The target is a Sel1 repeat family protein from Parvularcula, or possibly one domain of it: MSIETRIEEILSAERVPSADEMYRMGIEASTGVEGGGVDLVAAHKWFNLAALQGNEEAMFYRRQITEEMDSRQVAAAQRDAREWLRKHRPAVTPAA

The starting binder is a nanobody (VHH): EVQLVESGGGLVQAGGSLRLSCVASGITLEDDLTAWYRQPPGNERDWVATILGDITGYADSVKGRFTVSRDNAKNTLYLQMNSLEPEDTATYYCWDVDSDIWGQGTLVTVSS

The site is largely helical. The nanobody's CDR2 loop lies against target Asn48, Leu52, Gln78, Arg82 and Leu85, while CDR3 meets target Met59, Arg62 and Arg63. CDR1 reaches target Arg62 and Gln78. From the nanobody's framework, Tyr37 touches target Glu56, and Trp47 covers target Gln53 and Gly54.

Residues are numbered sequentially along each chain, without an antibody numbering scheme. All structures and effects on binding here are computed by a model, and none is measured. Each variant is made from the best design so far, called the current lead, and is compared with it.

Val97→Phe, in CDR3, is predicted to bind much more weakly than the starting design. Both valine and phenylalanine rest against target Met59, but the variant loses the contact between binder Tyr37 and target Glu56. The larger ring finds no new partner and may push the nanobody out of position. Valine stays.

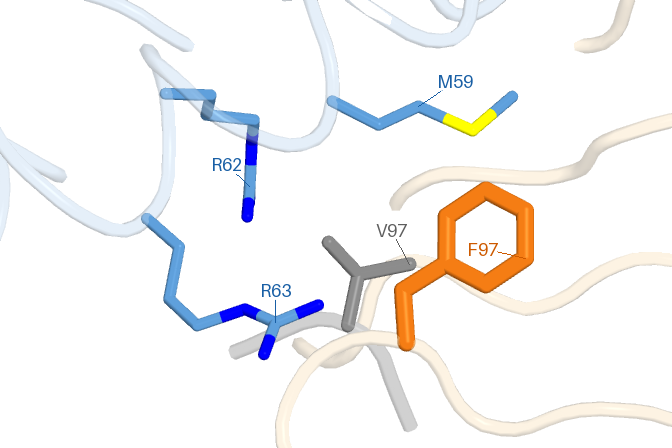
Val97→Phe, with the old side chain in gray, the new one in orange, and target Met59, Arg62 and Arg63 in blue. Only one of the repeated predictions is pictured each time, with dashes for its possible hydrogen bonds; the text follows the consensus of the predictions, so the two can differ.

With Leu29→Ile, in CDR1, predicted affinity rises. Neither side chain keeps a contact with the target, so the interface does not explain the gain. Isoleucine branches closer to the backbone and could affect the shape of the loop, but that is a guess. This variant becomes the current lead.

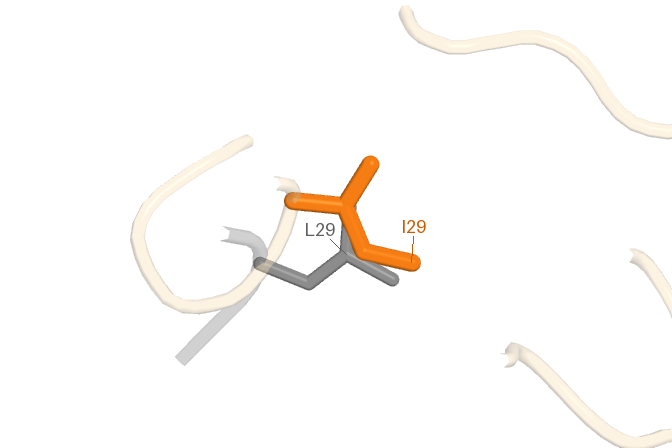
Leu29→Ile, with no target residue near enough to draw.

Thr50→Glu, in CDR2, makes predicted affinity fall steeply. Threonine sits against target Leu52, whereas the glutamate variant cannot be placed on the target with confidence. A longer, charged side chain probably suits this spot poorly, since a leucine offers nothing to replace the water that a buried carboxylate gives up. The change is dropped.

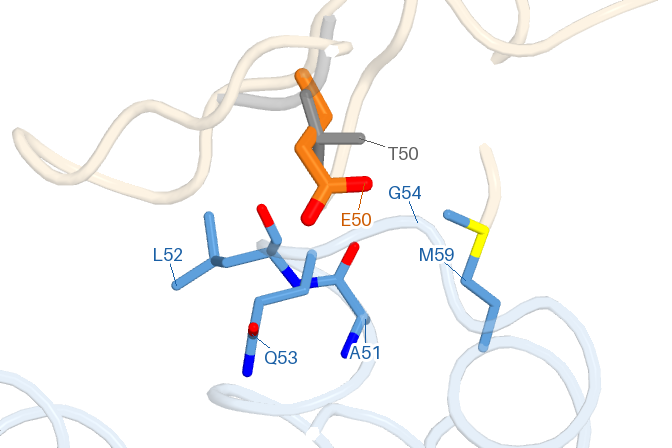
Thr50→Glu laid onto the earlier design's pose, near target Ala51, Leu52, Gln53, Gly54 and Met59.

The CDR3 variant Asp100→Trp is predicted to bind more tightly. Aspartate touches target Arg63 and forms a salt bridge with it. Tryptophan gives up the charge pair but still lies against Arg63, and also reaches target Phe60. Nearby, a backbone hydrogen bond to Arg63 passes from binder Val97 to binder Asp98. A broad indole ring can pack with both an aromatic side chain and an arginine, which plausibly outweighs the lost salt bridge. Trp100 joins Ile29 in the current lead.

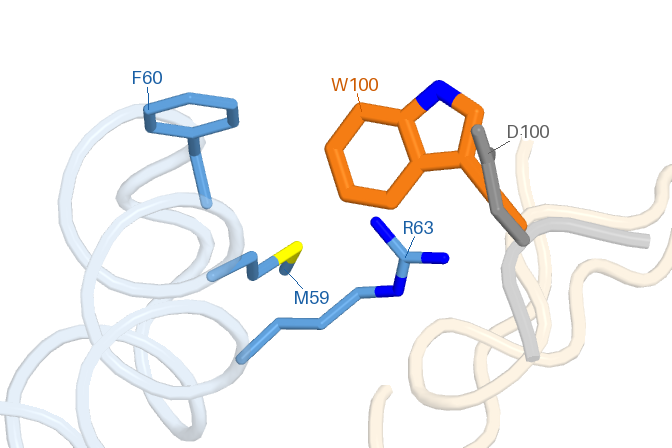
Asp100→Trp beside target Met59, Phe60 and Arg63.

Gly53→Thr, in CDR2, leaves predicted affinity about where it was. Glycine has no lasting contact, while threonine hydrogen-bonds to target Arg82, and binder Asp54 gains a contact with target Pro94. New contacts need not bring a net gain: this hydrogen bond may simply replace one with water. The lead keeps glycine.

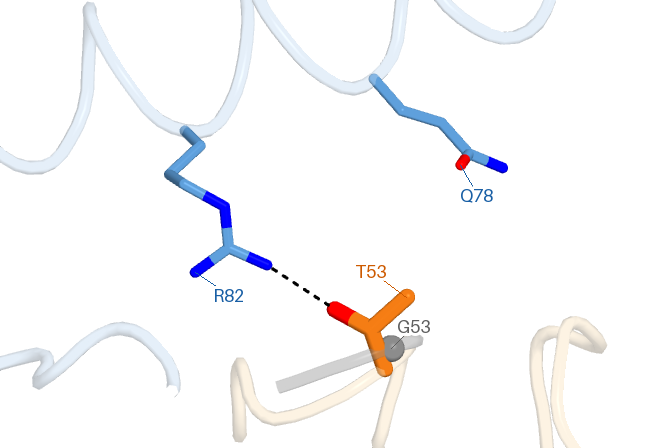
Gly53→Thr with target Gln78 and Arg82.

Predicted affinity falls sharply with Asp98→His, in CDR3. Aspartate holds two target residues, Arg62 through a salt bridge and Arg63 through a backbone hydrogen bond. Histidine makes neither bond and only grazes Arg63, while binder Leu52 loses touch with target Gln78. A bulkier ring with no negative charge seems a poor match for these arginines, and Asp98 remains.

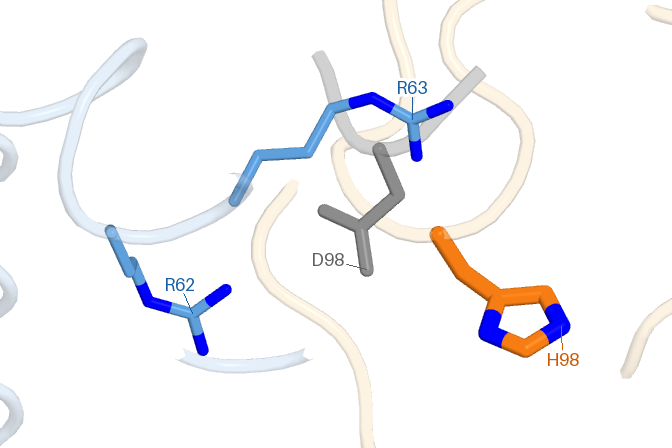
Asp98→His next to target Arg62 and Arg63.

Ile55→Met, in CDR2, is predicted to tighten binding. Isoleucine contacts target Leu52, Arg82 and Leu85, and methionine keeps these while adding target Ala81. Its longer, unbranched side chain probably fits further into this mostly nonpolar patch. Met55 is carried forward with Ile29 and Trp100.

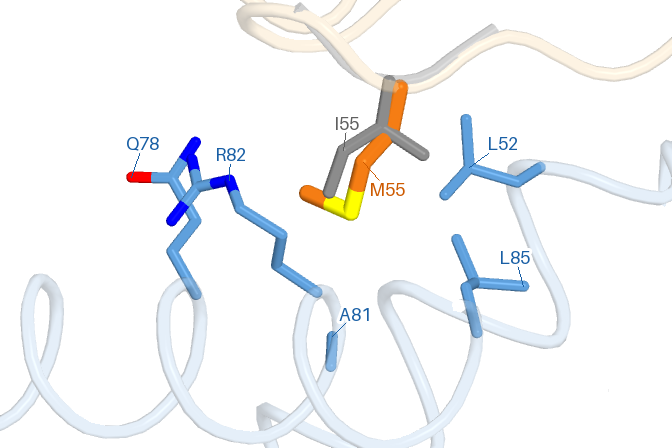
Ile55→Met among target Leu52, Gln78, Ala81, Arg82 and Leu85.

With Leu33→Lys, in CDR1, the nanobody is predicted to bind far more weakly. Leucine lies against target Arg62, and the lysine variant has no reliable bound arrangement from which to read contacts. Putting a positive charge beside that arginine is a likely source of trouble. Leucine is retained.

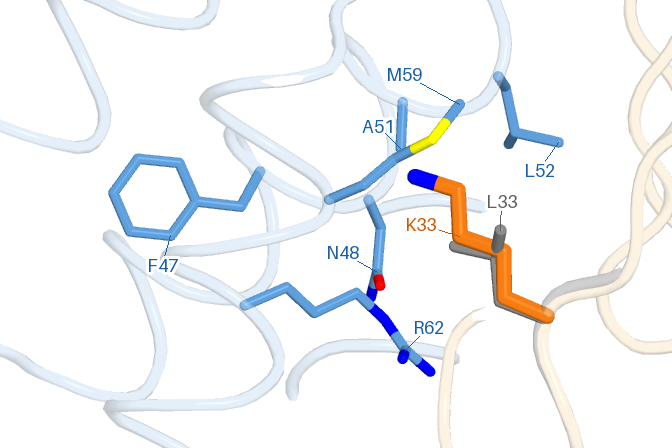
Leu33→Lys laid onto the earlier design's pose, with target residues including Ala51, Leu52, Met59 and Arg62.

Asp98→Val, in CDR3, lowers predicted affinity. Valine preserves the backbone hydrogen bond to target Arg63 but cannot form the salt bridge with target Arg62, which suggests that the charge pair matters in itself. Histidine loses both bonds and suffers a larger predicted drop, consistent with each contributing. The lead is unchanged.

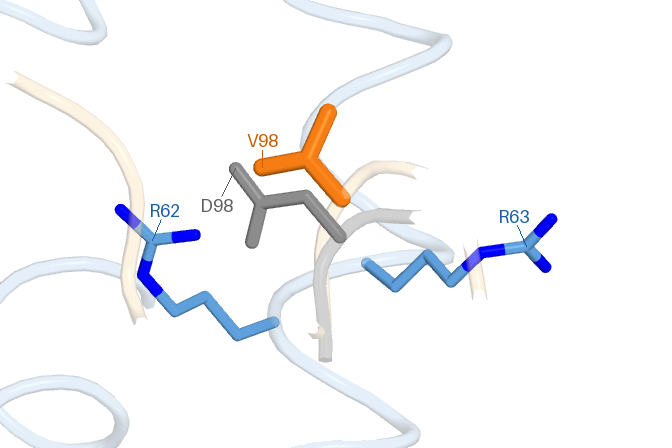
Asp98→Val beside target Arg62 and Arg63.

Gly57→Pro, in CDR2, brings a large fall in predicted affinity. Glycine only brushes target Leu52, and proline packs against it. That closer contact may amount to crowding, or the proline ring may forbid a backbone shape that the loop needs. The change is set aside.

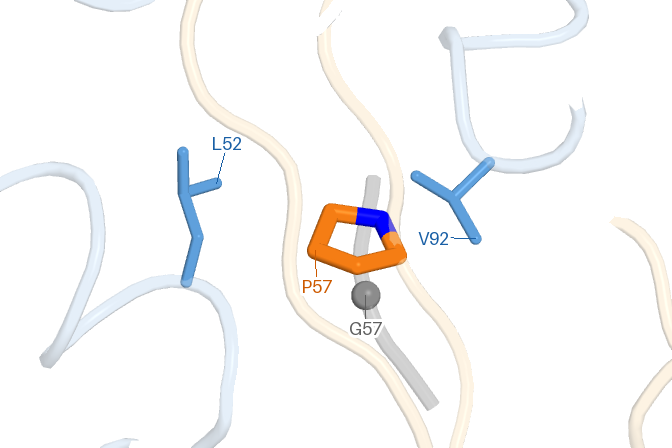
Gly57→Pro with target Leu52 and Val92.

The CDR2 variant Asp54→Gln is predicted to bind about as tightly as the current lead. Aspartate leans on target Arg82 and forms a salt bridge with it, while glutamine holds no consistent contact. This salt bridge therefore appears dispensable, unlike the one made by binder Asp98. With nothing gained, Asp54 stays.

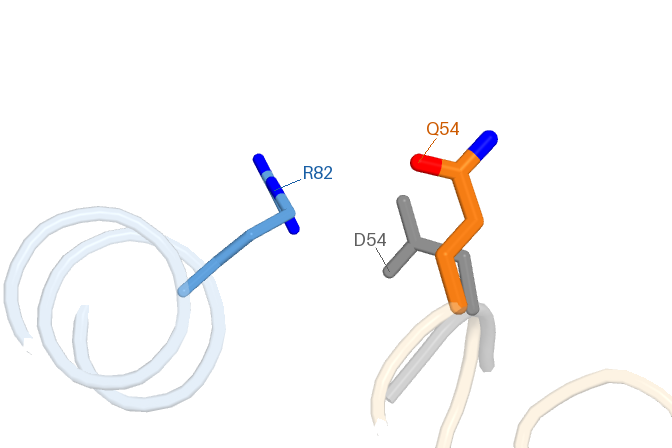
Asp54→Gln near target Arg82.

Gly57→Ala is predicted to weaken binding greatly. Where glycine hardly meets target Leu52, alanine contacts both it and target Gln53, and binder Thr50 gains a hydrogen bond to that leucine's backbone. These added contacts do not explain the loss. Since even a methyl group fares badly, as proline does, CDR2 probably needs either glycine's small size or its unusual backbone freedom here. Gly57 is kept.

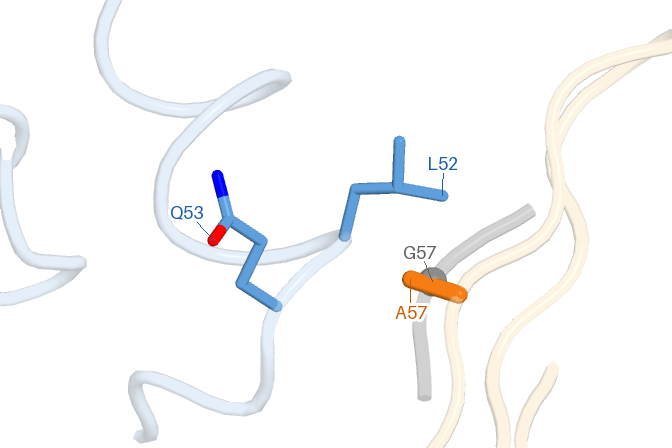
Gly57→Ala beside target Leu52 and Gln53.

Predicted affinity is essentially unchanged by Thr34→Leu, in CDR1. Neither residue engages the target steadily, which may be why a larger, more hydrophobic side chain makes so little difference. The change is not adopted.

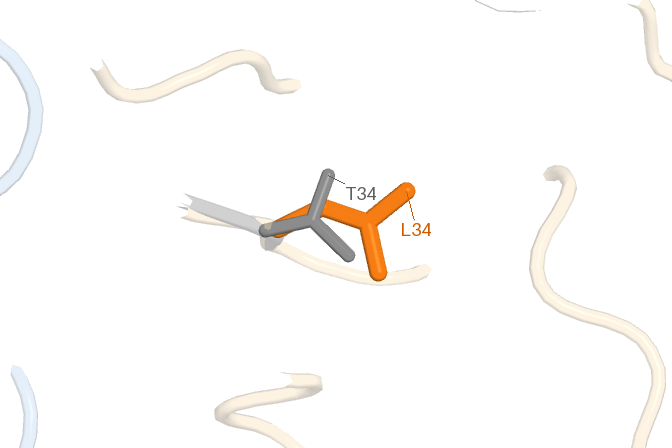
Thr34→Leu, with no target residue close enough to show.

Ile29→Leu, which undoes the earlier CDR1 change, also has little effect on predicted affinity. Again, neither residue has a stable partner on the target. The earlier benefit of isoleucine does not reappear now that Trp100 and Met55 are present, so it may depend on the rest of the sequence or reflect variation in the prediction. Ile29 stays, though the case for it is uncertain.

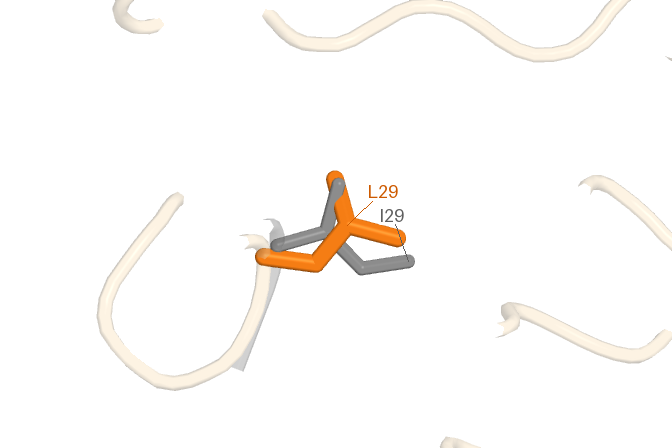
Ile29→Leu, with no target residue within drawing range.

With Asp54→Pro, in CDR2, predicted affinity holds roughly level. Proline still touches target Arg82 but has no charge to pair with it. Together with the glutamate-free result of Asp54→Gln, this suggests that the position needs no acid and can even accept a constrained backbone. The lead keeps aspartate.

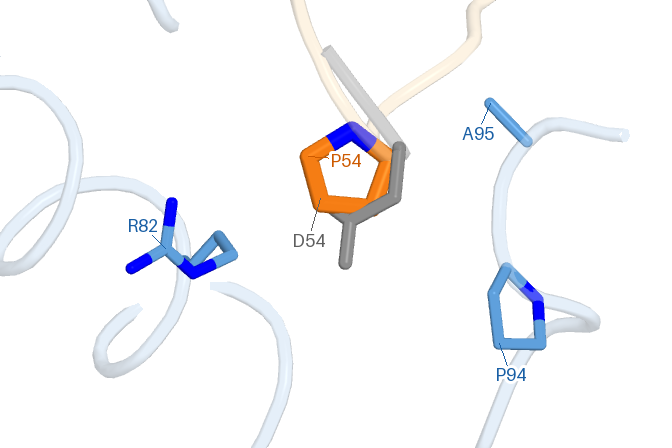
Asp54→Pro with target Arg82, Pro94 and Ala95.

Val97→Tyr, in CDR3, is predicted to bind much more weakly. Tyrosine contacts target Met59 just as valine does, so its partners alone give no reason for the drop. Both aromatic replacements fare badly, however, which points to limited room beside the methionine. Valine remains.

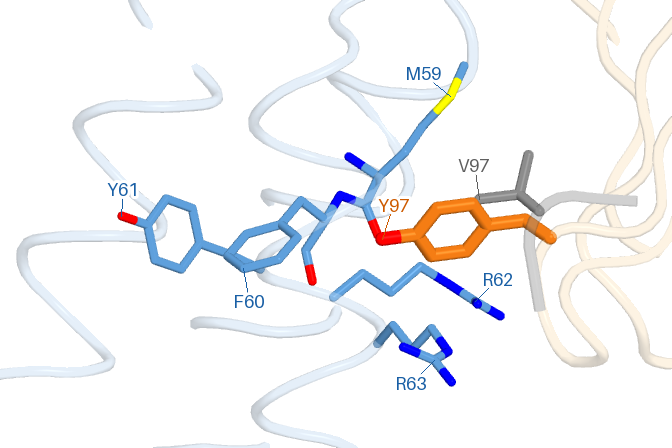
Val97→Tyr near target Met59, Phe60, Tyr61, Arg62 and Arg63.

Leu33→Pro, in CDR1, sends predicted affinity far down. Proline, like leucine, rests on target Arg62, so no lost partner accounts for this. It may distort the backbone or fill the space less well. Taken with lysine, it suggests that leucine's shape matters as well as its lack of charge. Leu33 stays.

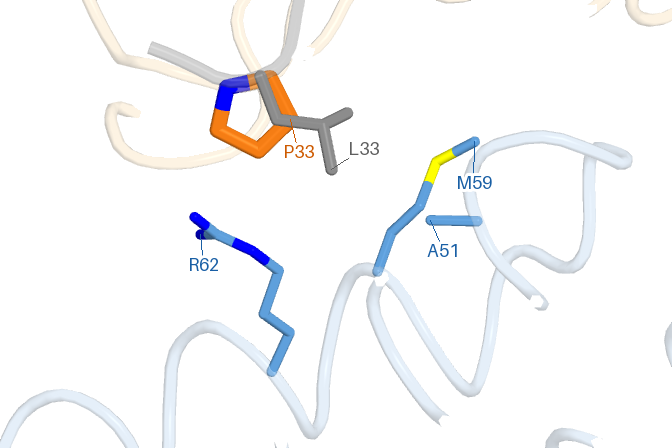
Leu33→Pro beside target Ala51, Met59 and Arg62.

Thr56→Ala, in CDR2, makes no clear difference to predicted affinity. Threonine has a backbone hydrogen bond to target Arg89, whereas alanine makes only a glancing contact with target Leu52. The hydrogen bond seems to contribute little, and the lead is left as it is.

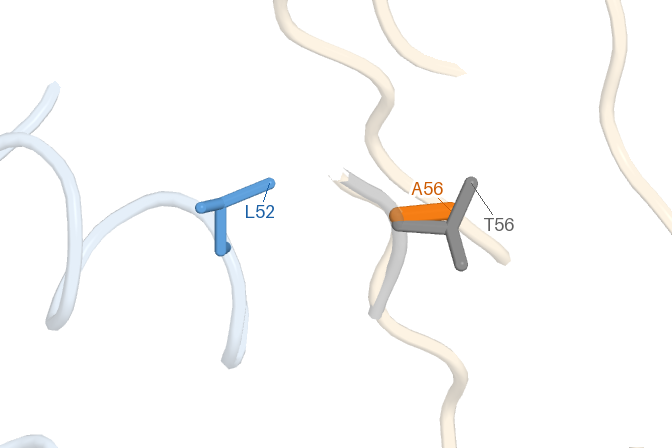
Thr56→Ala with target Leu52.

Predicted affinity falls with Met55→Gln, in CDR2. Glutamine keeps methionine's contacts with target Leu52 and Leu85 but loses those with target Ala81 and Arg82. The two side chains are similar in length, so reach alone seems insufficient: a polar amide probably suits this patch less well than a nonpolar thioether. Methionine is retained.

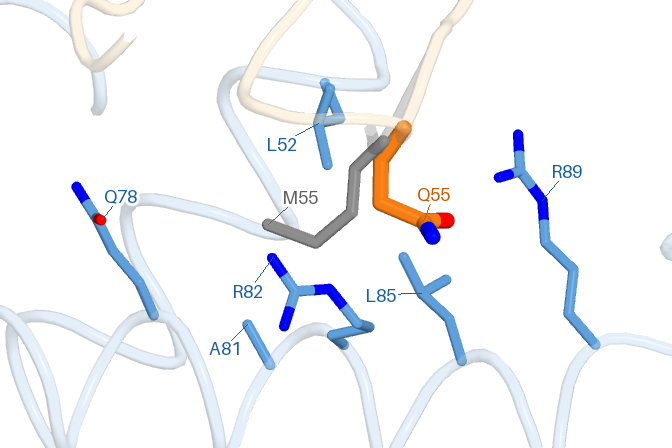
Met55→Gln among target Leu52, Gln78, Ala81, Arg82, Leu85 and Arg89.

The best design overall carries Leu29→Ile, Ile55→Met and Asp100→Trp. It is predicted to bind far more tightly than the starting nanobody, and its interface is modelled with confidence.

Its sequence is: EVQLVESGGGLVQAGGSLRLSCVASGITIEDDLTAWYRQPPGNERDWVATILGDMTGYADSVKGRFTVSRDNAKNTLYLQMNSLEPEDTATYYCWDVDSWIWGQGTLVTVSS

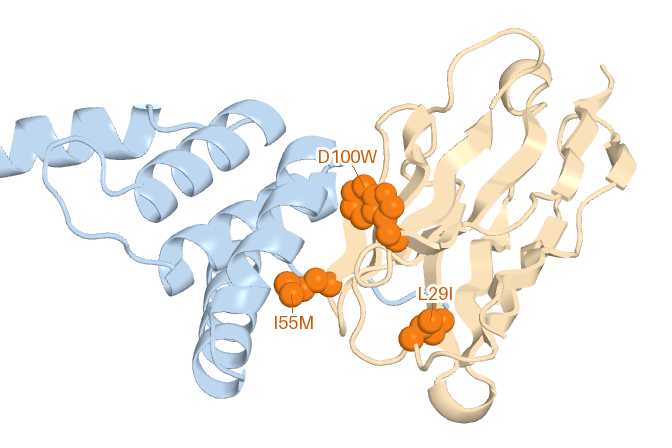
The whole final complex, with the target in pale blue, the binder in pale orange, and the changed side chains Ile29, Met55 and Trp100 as orange spheres.

Against this target, the predictions favor well-fitted nonpolar side chains together with one particular charge pair. Binder position 55 does best with a long, flexible, hydrophobic residue against target Leu52, Ala81, Arg82 and Leu85. Position 100 benefits from a large aromatic ring against target Phe60 and Arg63, and position 98 from an aspartate paired with target Arg62. Around these, the predictions favor keeping the binder's Leu33 against target Arg62, its compact Val97 against target Met59, and its small, uncharged Thr50 and Gly57 beside target Leu52. Binder Tyr37, Trp47, Leu52 and Trp95 also line the interface, but no variant tests them.

The changes to avoid, by these predictions, are aromatic rings at binder position 97, lysine or proline at 33, glutamate at 50, a polar amide at 55, loss of the acid at 98, and even a small side chain at 57. Positions 34, 53, 54 and 56 tolerate the replacements tried without any predicted gain, and the preference for isoleucine at 29 remains doubtful.